# Minibinder design against a cellobiose-specific PTS IIA component

The target was the cellobiose-specific IIA component of a phosphotransferase system (PTS) from Carnobacteriaceae: MEDLETIIFDIIIHSGNARALAYDALEKARSGEYKEIDRLMNECKEEMTLAHNTQTKLVQDEVRGEDVKISLLLIHAQDQLMTSMTEQTLIQQMIEMQKEINTLRE

The starting design was a helical minibinder of 76 residues: SEEEEARARARARVQRAIGILGSTARWIKRTLGADSPEAKRLVRKAIKAGKKYARSQLKGEDLEEAEEEIEETLLQ

Here is the predicted structure of the unmutated complex.
């Protein structure tokens, strides 16, 4: 049984790792190392799932009647999760665009 | 070797987590004041979460080094 603040930092860690992995994958697309992209984006999705599951656990605890205190730190963690999800989606599109650019510059 | 590559990837994951937590700790200290009891308590919780993550990724000397780095970085 983890306290709320430990859960908050877990969300921050996993969201941040996911974001970093997506940016790493974009750099691999720029250099034409396409095989590494799949590994990096899969790892990104795994980290995002861990962050989302952690947030889901808080909702479940609240429904079960546990006192889940809303705080600015929790809101900050949610902001990190949402921005990371958005960046993942946009970066996936940027990777596809970069692959097309690479092909045209042959 | 595959074992050496997996170990290197685990170290990289922990290094990223340390950077993330460091940024968060700096934000906490700027927001609440570095000397405030609330800031100190939250930074300790961040250290605990970082060490928990490091233990899930690393063993032996790598883990010991990561735990020291977590404390040094977050307590700055």
């Amino acid at each position: 049984m983890e306290d709320l603040e430990t859960i908050i930092f877990d969300i921050i860690i996993h969201s941040g790792n996911a974001r970093a992995l997506a940016y790493d994958a974009l750099e691999k697309a720029r250099s034409g190392e396409y095989k590494e992209i799949d590994r990096l984006m899969n790892e990104c999705k795994e980290e995002m799932t861990l962050a989302h599951n952690t947030q889901t656990k808080l909702v479940q605890d609240e429904v079960r009647g546990e006192d889940v205190k809303i705080s600015l730190l929790l809101i900050h963690a949610q902001d990190q999760l949402m921005t990371s999800m958005t960046e993942q989606t946009l970066i996936q599109q940027m990777i596809e665009m970069q692959k097309e650019i690479n092909t045209l510059r042959e | 070797s595959e074992e050496e590559e997996a170990r290197a990837r685990a170290r990289a994951r922990v290094q990223r987590a340390i950077g993330i937590l460091g940024s968060t700790a700096r934000w906490i200290k700027r927001t609440l004041g570095a000397d405030s009891p609330e800031a100190k308590r939250l930074v300790r919780k961040a250290i605990k979460a970082g060490k928990k993550y490091a233990r899930s990724q690393l063993k032996g000397e790598d883990l010991e080094e990561a735990e020291e780095e977590i404390e040094e970085t977050l307590l700055q």

The site was mostly helical. The target's Phe9, Ile12 and Ile13 formed a hydrophobic patch, with Leu73 and His76 nearby and the acidic Glu2, Asp3, Glu5, Asp10, Glu43 and Glu47 around the edges. The binder laid its first two helices across this surface.

All structures and outcomes here were computed, and none was measured. Each candidate was built on, and compared with, the best design so far, called the template.

## The two contact helices

Candidate 1 combined Arg16 to Asp, Leu21 to Phe and Leu42 to Phe, which together were predicted to be highly detrimental to binding. In the template, Arg16 had rested on the target's Leu21, the binder's own Leu21 on target Phe9 and Ile13, and Leu42 on target Glu5 and Leu73. The candidate could not be placed reliably. Crowding by the rings or the reversed charge might have been responsible, but their effects could not be separated.

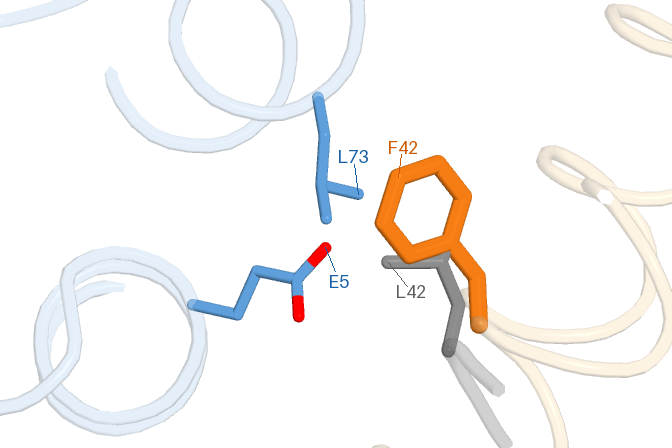
Leu42 to Phe near target Glu5 and Leu73, with the old side chain in gray, the new one in orange and target residues in blue. These views use one predicted model apiece and draw its polar contacts as dashes; a bond that most other predictions lack is treated as absent in the text.

Candidate 2 carried Tyr53 to Lys, and the modelled complex appeared about as stable as the template's. The tyrosine had packed against target Ile13 and His14 and hydrogen-bonded to Asn17, whereas lysine only grazed His14, Asn17 and Glu47. A positive charge near Glu47, or a new salt bridge from binder Lys45 to target Glu5, may have offset the loss. Tyr53 stayed.

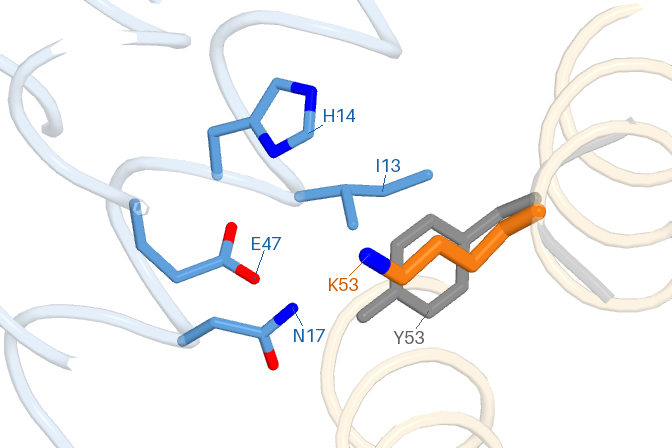
Tyr53 to Lys beside target Ile13, His14, Asn17 and Glu47.

## Helix 1 and the acidic rim

For candidate 3, Ala25 to Ile, the predicted verdict on binding was favorable. Neither side chain made steady contact with the target, although binder Lys48 gained a salt bridge to target Asp3 and packed against Thr6, and binder Lys52 settled against target Glu2. The effect was presumably indirect, perhaps through packing within the binder. This became the template.

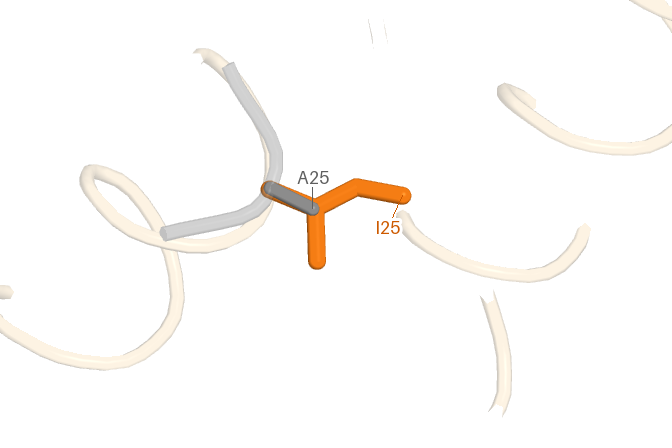
Ala25 to Ile, with no target residue close enough to be drawn.

Candidate 4, containing Thr24 to Glu, was predicted to bind more tightly. Threonine had touched target Phe9, while the longer glutamate lay against Ile12 and His76 and hydrogen-bonded to the histidine. Reaching that polar partner probably helped. Binder Arg13 also gained a backbone hydrogen bond with target Asn17, and the change was carried forward.

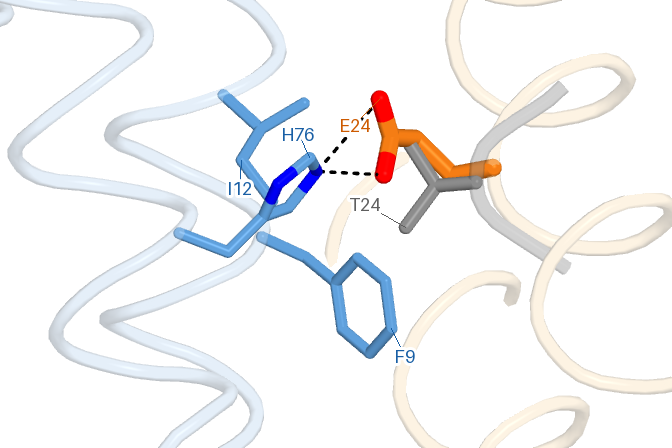
Thr24 to Glu among target Phe9, Ile12 and His76.

Given Arg13 to Glu, candidate 5 was expected to bind worse. Arginine's salt bridge with target Glu43 and its bond with Asn17 disappeared, and the new carboxylate sat near both Glu43 and Glu47. Attraction had likely turned into repulsion, and Arg13 was retained.

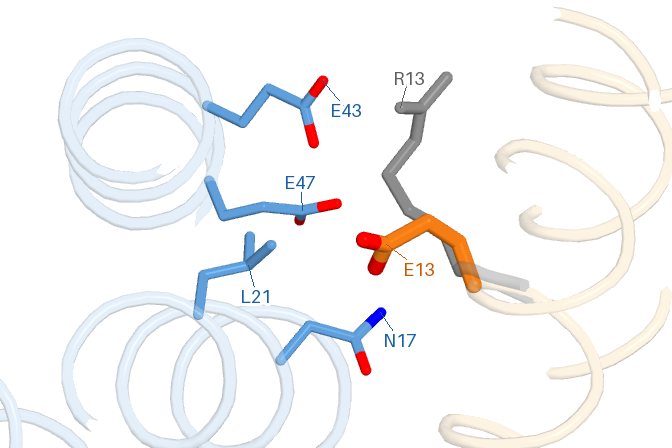
Arg13 to Glu near target Asn17, Leu21, Glu43 and Glu47.

Candidate 6 brought together Arg9 to Gly, Glu38 to Lys and Lys52 to Asn, a set predicted to benefit binding. Glycine gave up a salt bridge with target Glu43 but also removed a positive charge from beside target Arg39. Position 38 had no steady contact either way. Asn52 only brushed target Glu2 and Thr6, losing lysine's bridges to Glu2 and Asp10, while binder Lys48 paired with Glu2. No single change could be credited, and all three entered the template.

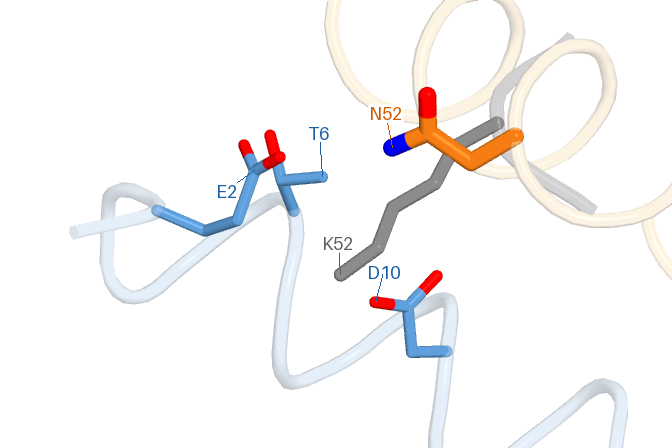
Lys52 to Asn beside target Glu2, Thr6 and Asp10.

## Helix 2 at the target's Phe9

With Leu42 to Ala, the modelled complex of candidate 7 appeared far less stable than the template's. Leucine had spanned target Glu5, Phe9 and Leu73, but alanine reached only Phe9. The shorter side chain probably left a gap in the hydrophobic packing, and Leu42 stayed.

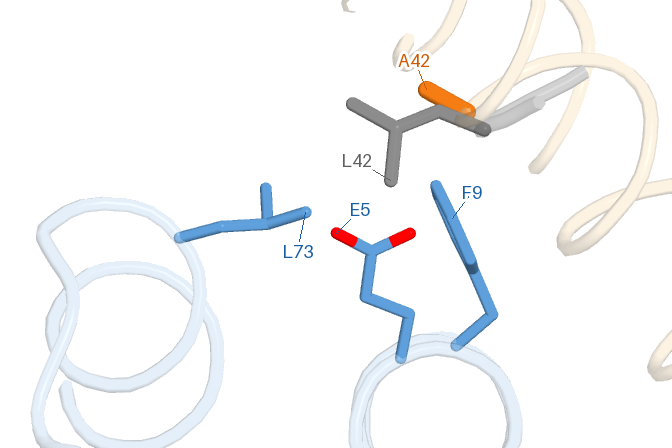
Leu42 to Ala facing target Glu5, Phe9 and Leu73.

For candidate 8, Ala49 to Leu, the computed binding verdict was strongly unfavorable. Alanine's methyl group had sat directly against target Phe9, and with leucine no dependable binding arrangement emerged. There was probably no room for a larger side chain, so the change was dropped.

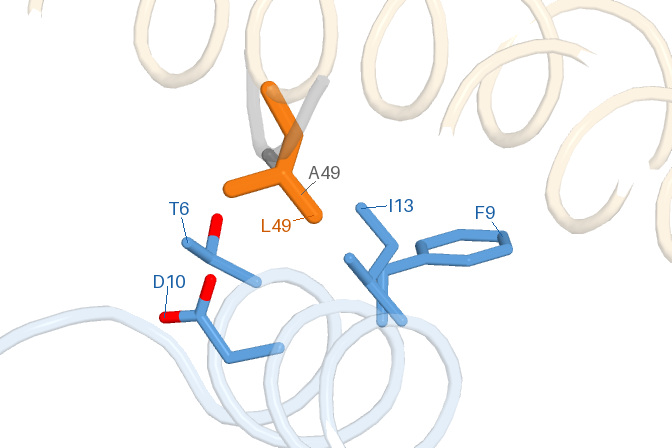
Ala49 to Leu near target Thr6, Phe9, Asp10 and Ile13.

## Polar edges and the Ile13 patch

Candidate 9, containing Gly9 to Asn, was predicted to bind more tightly. Glycine had made no steady contact, and asparagine only lightly touched target Arg39 and Glu43, while binder Ile20 picked up packing against target Asn17. Asparagine may have steadied the helix relative to flexible glycine without restoring a positive charge beside Arg39. This became the template.

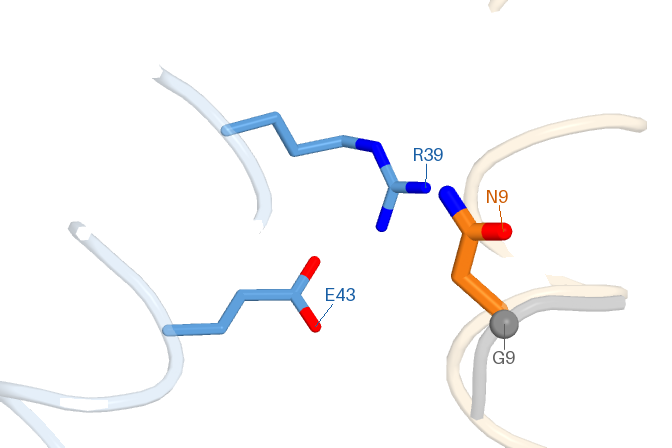
Gly9 to Asn near target Arg39 and Glu43.

Given Leu21 to Met, candidate 10 was expected to bind worse. Both side chains packed against target Phe9 and Ile13, so the contacts did not explain the difference. Branched leucine may simply have fitted more snugly than flexible methionine, and it was kept.

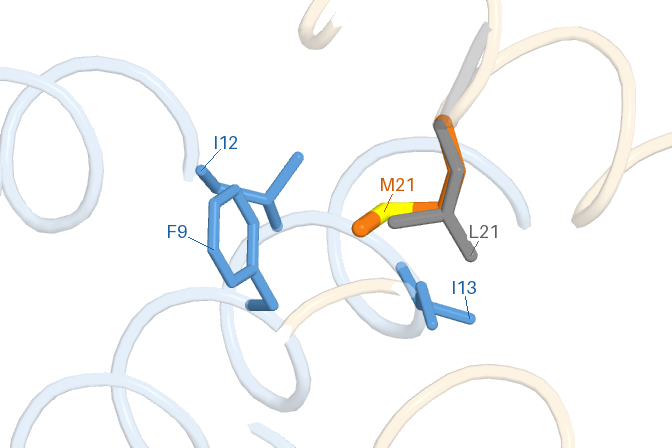
Leu21 to Met against target Phe9, Ile12 and Ile13.

In candidate 11, Tyr53 to Leu was predicted to be highly detrimental to binding. By then the tyrosine packed against target Ile13, His14 and Glu47 and hydrogen-bonded to Asn17 and Glu47. Leucine made only glancing contacts and neither bond. Binder Arg16 also lost its bridge to target Asp24, and new polar contacts along helix 1 did not compensate. Since lysine had been tolerated in an earlier template, the position seemed to need length and a polar tip. Tyr53 stayed.

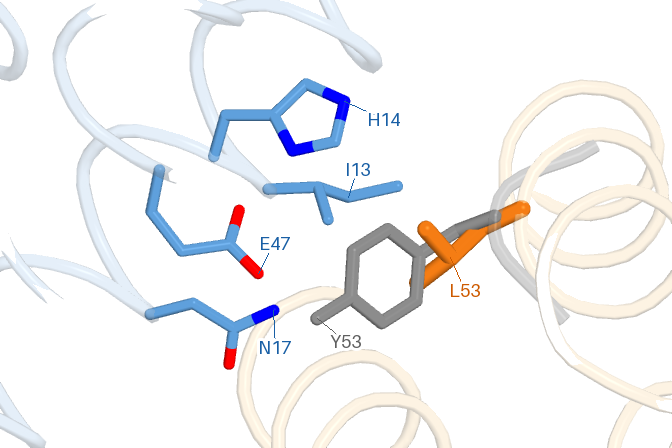
Tyr53 to Leu beside target Ile13, His14, Asn17 and Glu47.

## Helix 3 and the His76 side

Carrying Glu72 to Arg, the modelled complex of candidate 12 appeared about as stable as the template's. Neither residue on helix 3 engaged the target, which probably explains why reversing the charge mattered so little. The template was unchanged.

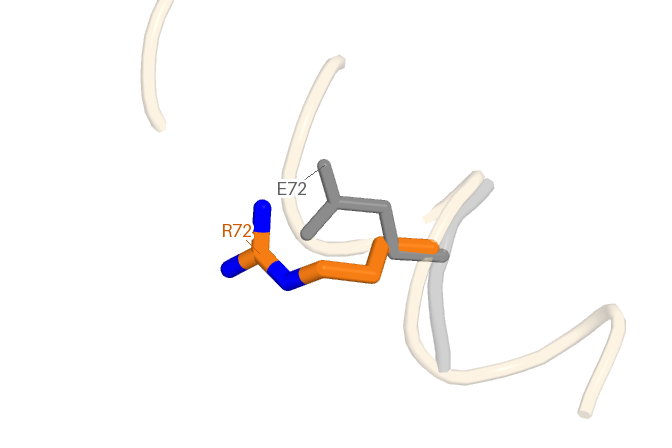
Glu72 to Arg, with no target residue within drawing range.

For candidate 13, Glu24 to Tyr, the predicted binding verdict was neutral. Like glutamate, tyrosine packed against target Ile12 and His76 and hydrogen-bonded to His76, although binder Ile20 and Trp27 lost some packing. Reach and hydrogen bonding thus seemed to matter more here than negative charge. Glu24 was retained.

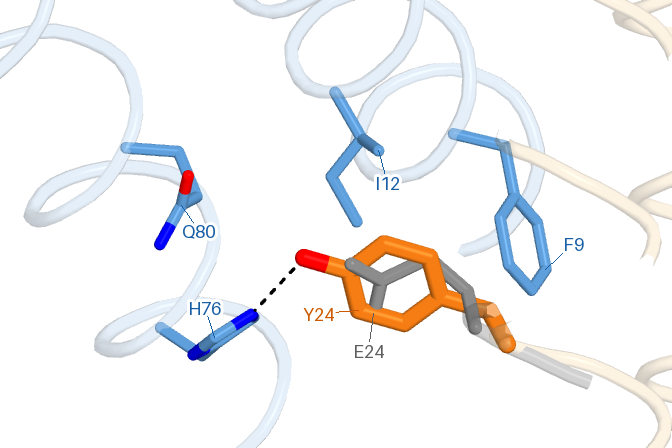
Glu24 to Tyr among target Phe9, Ile12, His76 and Gln80.

## The central face and its border

Candidate 14, containing Ala46 to Val, was predicted to bind much more loosely. Valine still touched target Phe9, as alanine had, but binder Leu21 and Leu42 both lost that ring, and Leu42 also lost target Leu73. Despite a few new contacts elsewhere, the branched side chain seemed to wedge the core apart. Ala46 stayed.

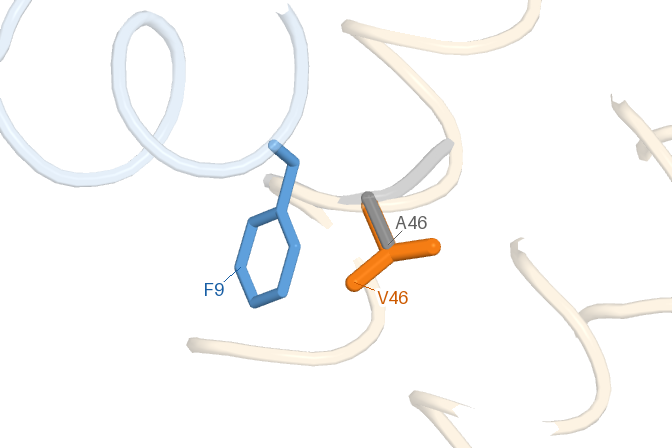
Ala46 to Val against target Phe9.

Given Ala17 to Trp, candidate 15 was expected to bind far worse. Alanine had only skimmed target Ile13 and Asn17, and the tryptophan variant yielded no reliable placement. The light contact probably marked a narrow gap that could not hold an indole ring. The change was dropped.

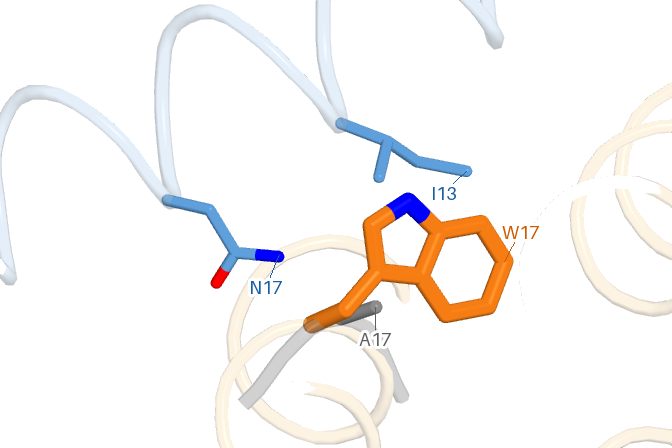
Ala17 to Trp, laid onto the earlier design's pose, near target Ile13 and Asn17.

In candidate 16, Lys48 to Arg was predicted to be neutral for binding. Arginine preserved the salt bridge with target Glu2 and the packing against Thr6, adding only some packing on Glu2. Either long, positive side chain apparently served, and Lys48 stayed.

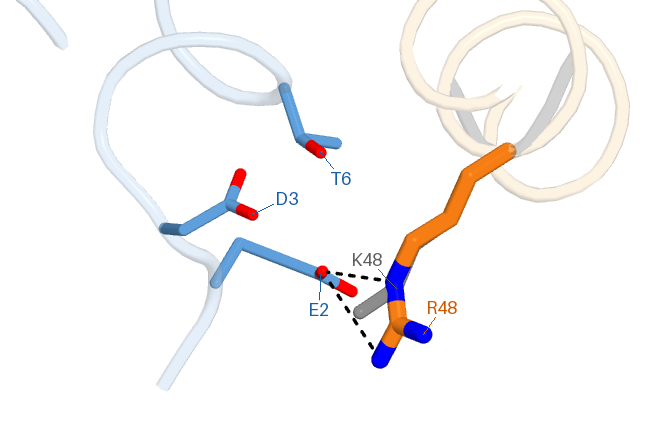
Lys48 to Arg near target Glu2, Asp3 and Thr6.

## What the predictions favored

The best design was candidate 9: SEEEEARANARARVQRAIGILGSEIRWIKRTLGADSPKAKRLVRKAIKAGKNYARSQLKGEDLEEAEEEIEETLLQ

It differed from the start by Arg9 to Asn, Thr24 to Glu, Ala25 to Ile, Glu38 to Lys and Lys52 to Asn. It was predicted to bind far better, with a confidently modelled interface.

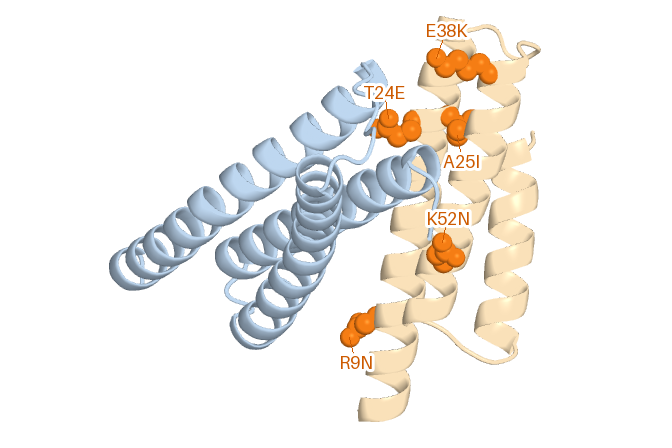
The whole final complex, with the target in pale blue, the binder in pale orange and side chains differing from the start as orange spheres.

The predictions favored a close hydrophobic fit around the target's Phe9 and Ile13, with leucines at binder positions 21 and 42 and small alanines at 17, 46 and 49. Binder Ile20, Trp27 and Ile28 added packing but were never varied. Long side chains with polar tips suited position 24, facing target His76, and position 53, facing target Asn17 and Glu47.

The target's acidic rim paired with positive binder residues: Arg13 with Glu43, Arg16 with Asp24, Arg41 with Glu5, Lys45 with Asp3 and Lys48 with Glu2. Neutral asparagine was favored at binder position 9, beside target Arg39, and isoleucine at 25 despite its lack of direct contact. The changes to avoid were enlarging those three alanines, shrinking Leu42, putting methionine at 21 or leucine at 53, and placing a negative charge at 13.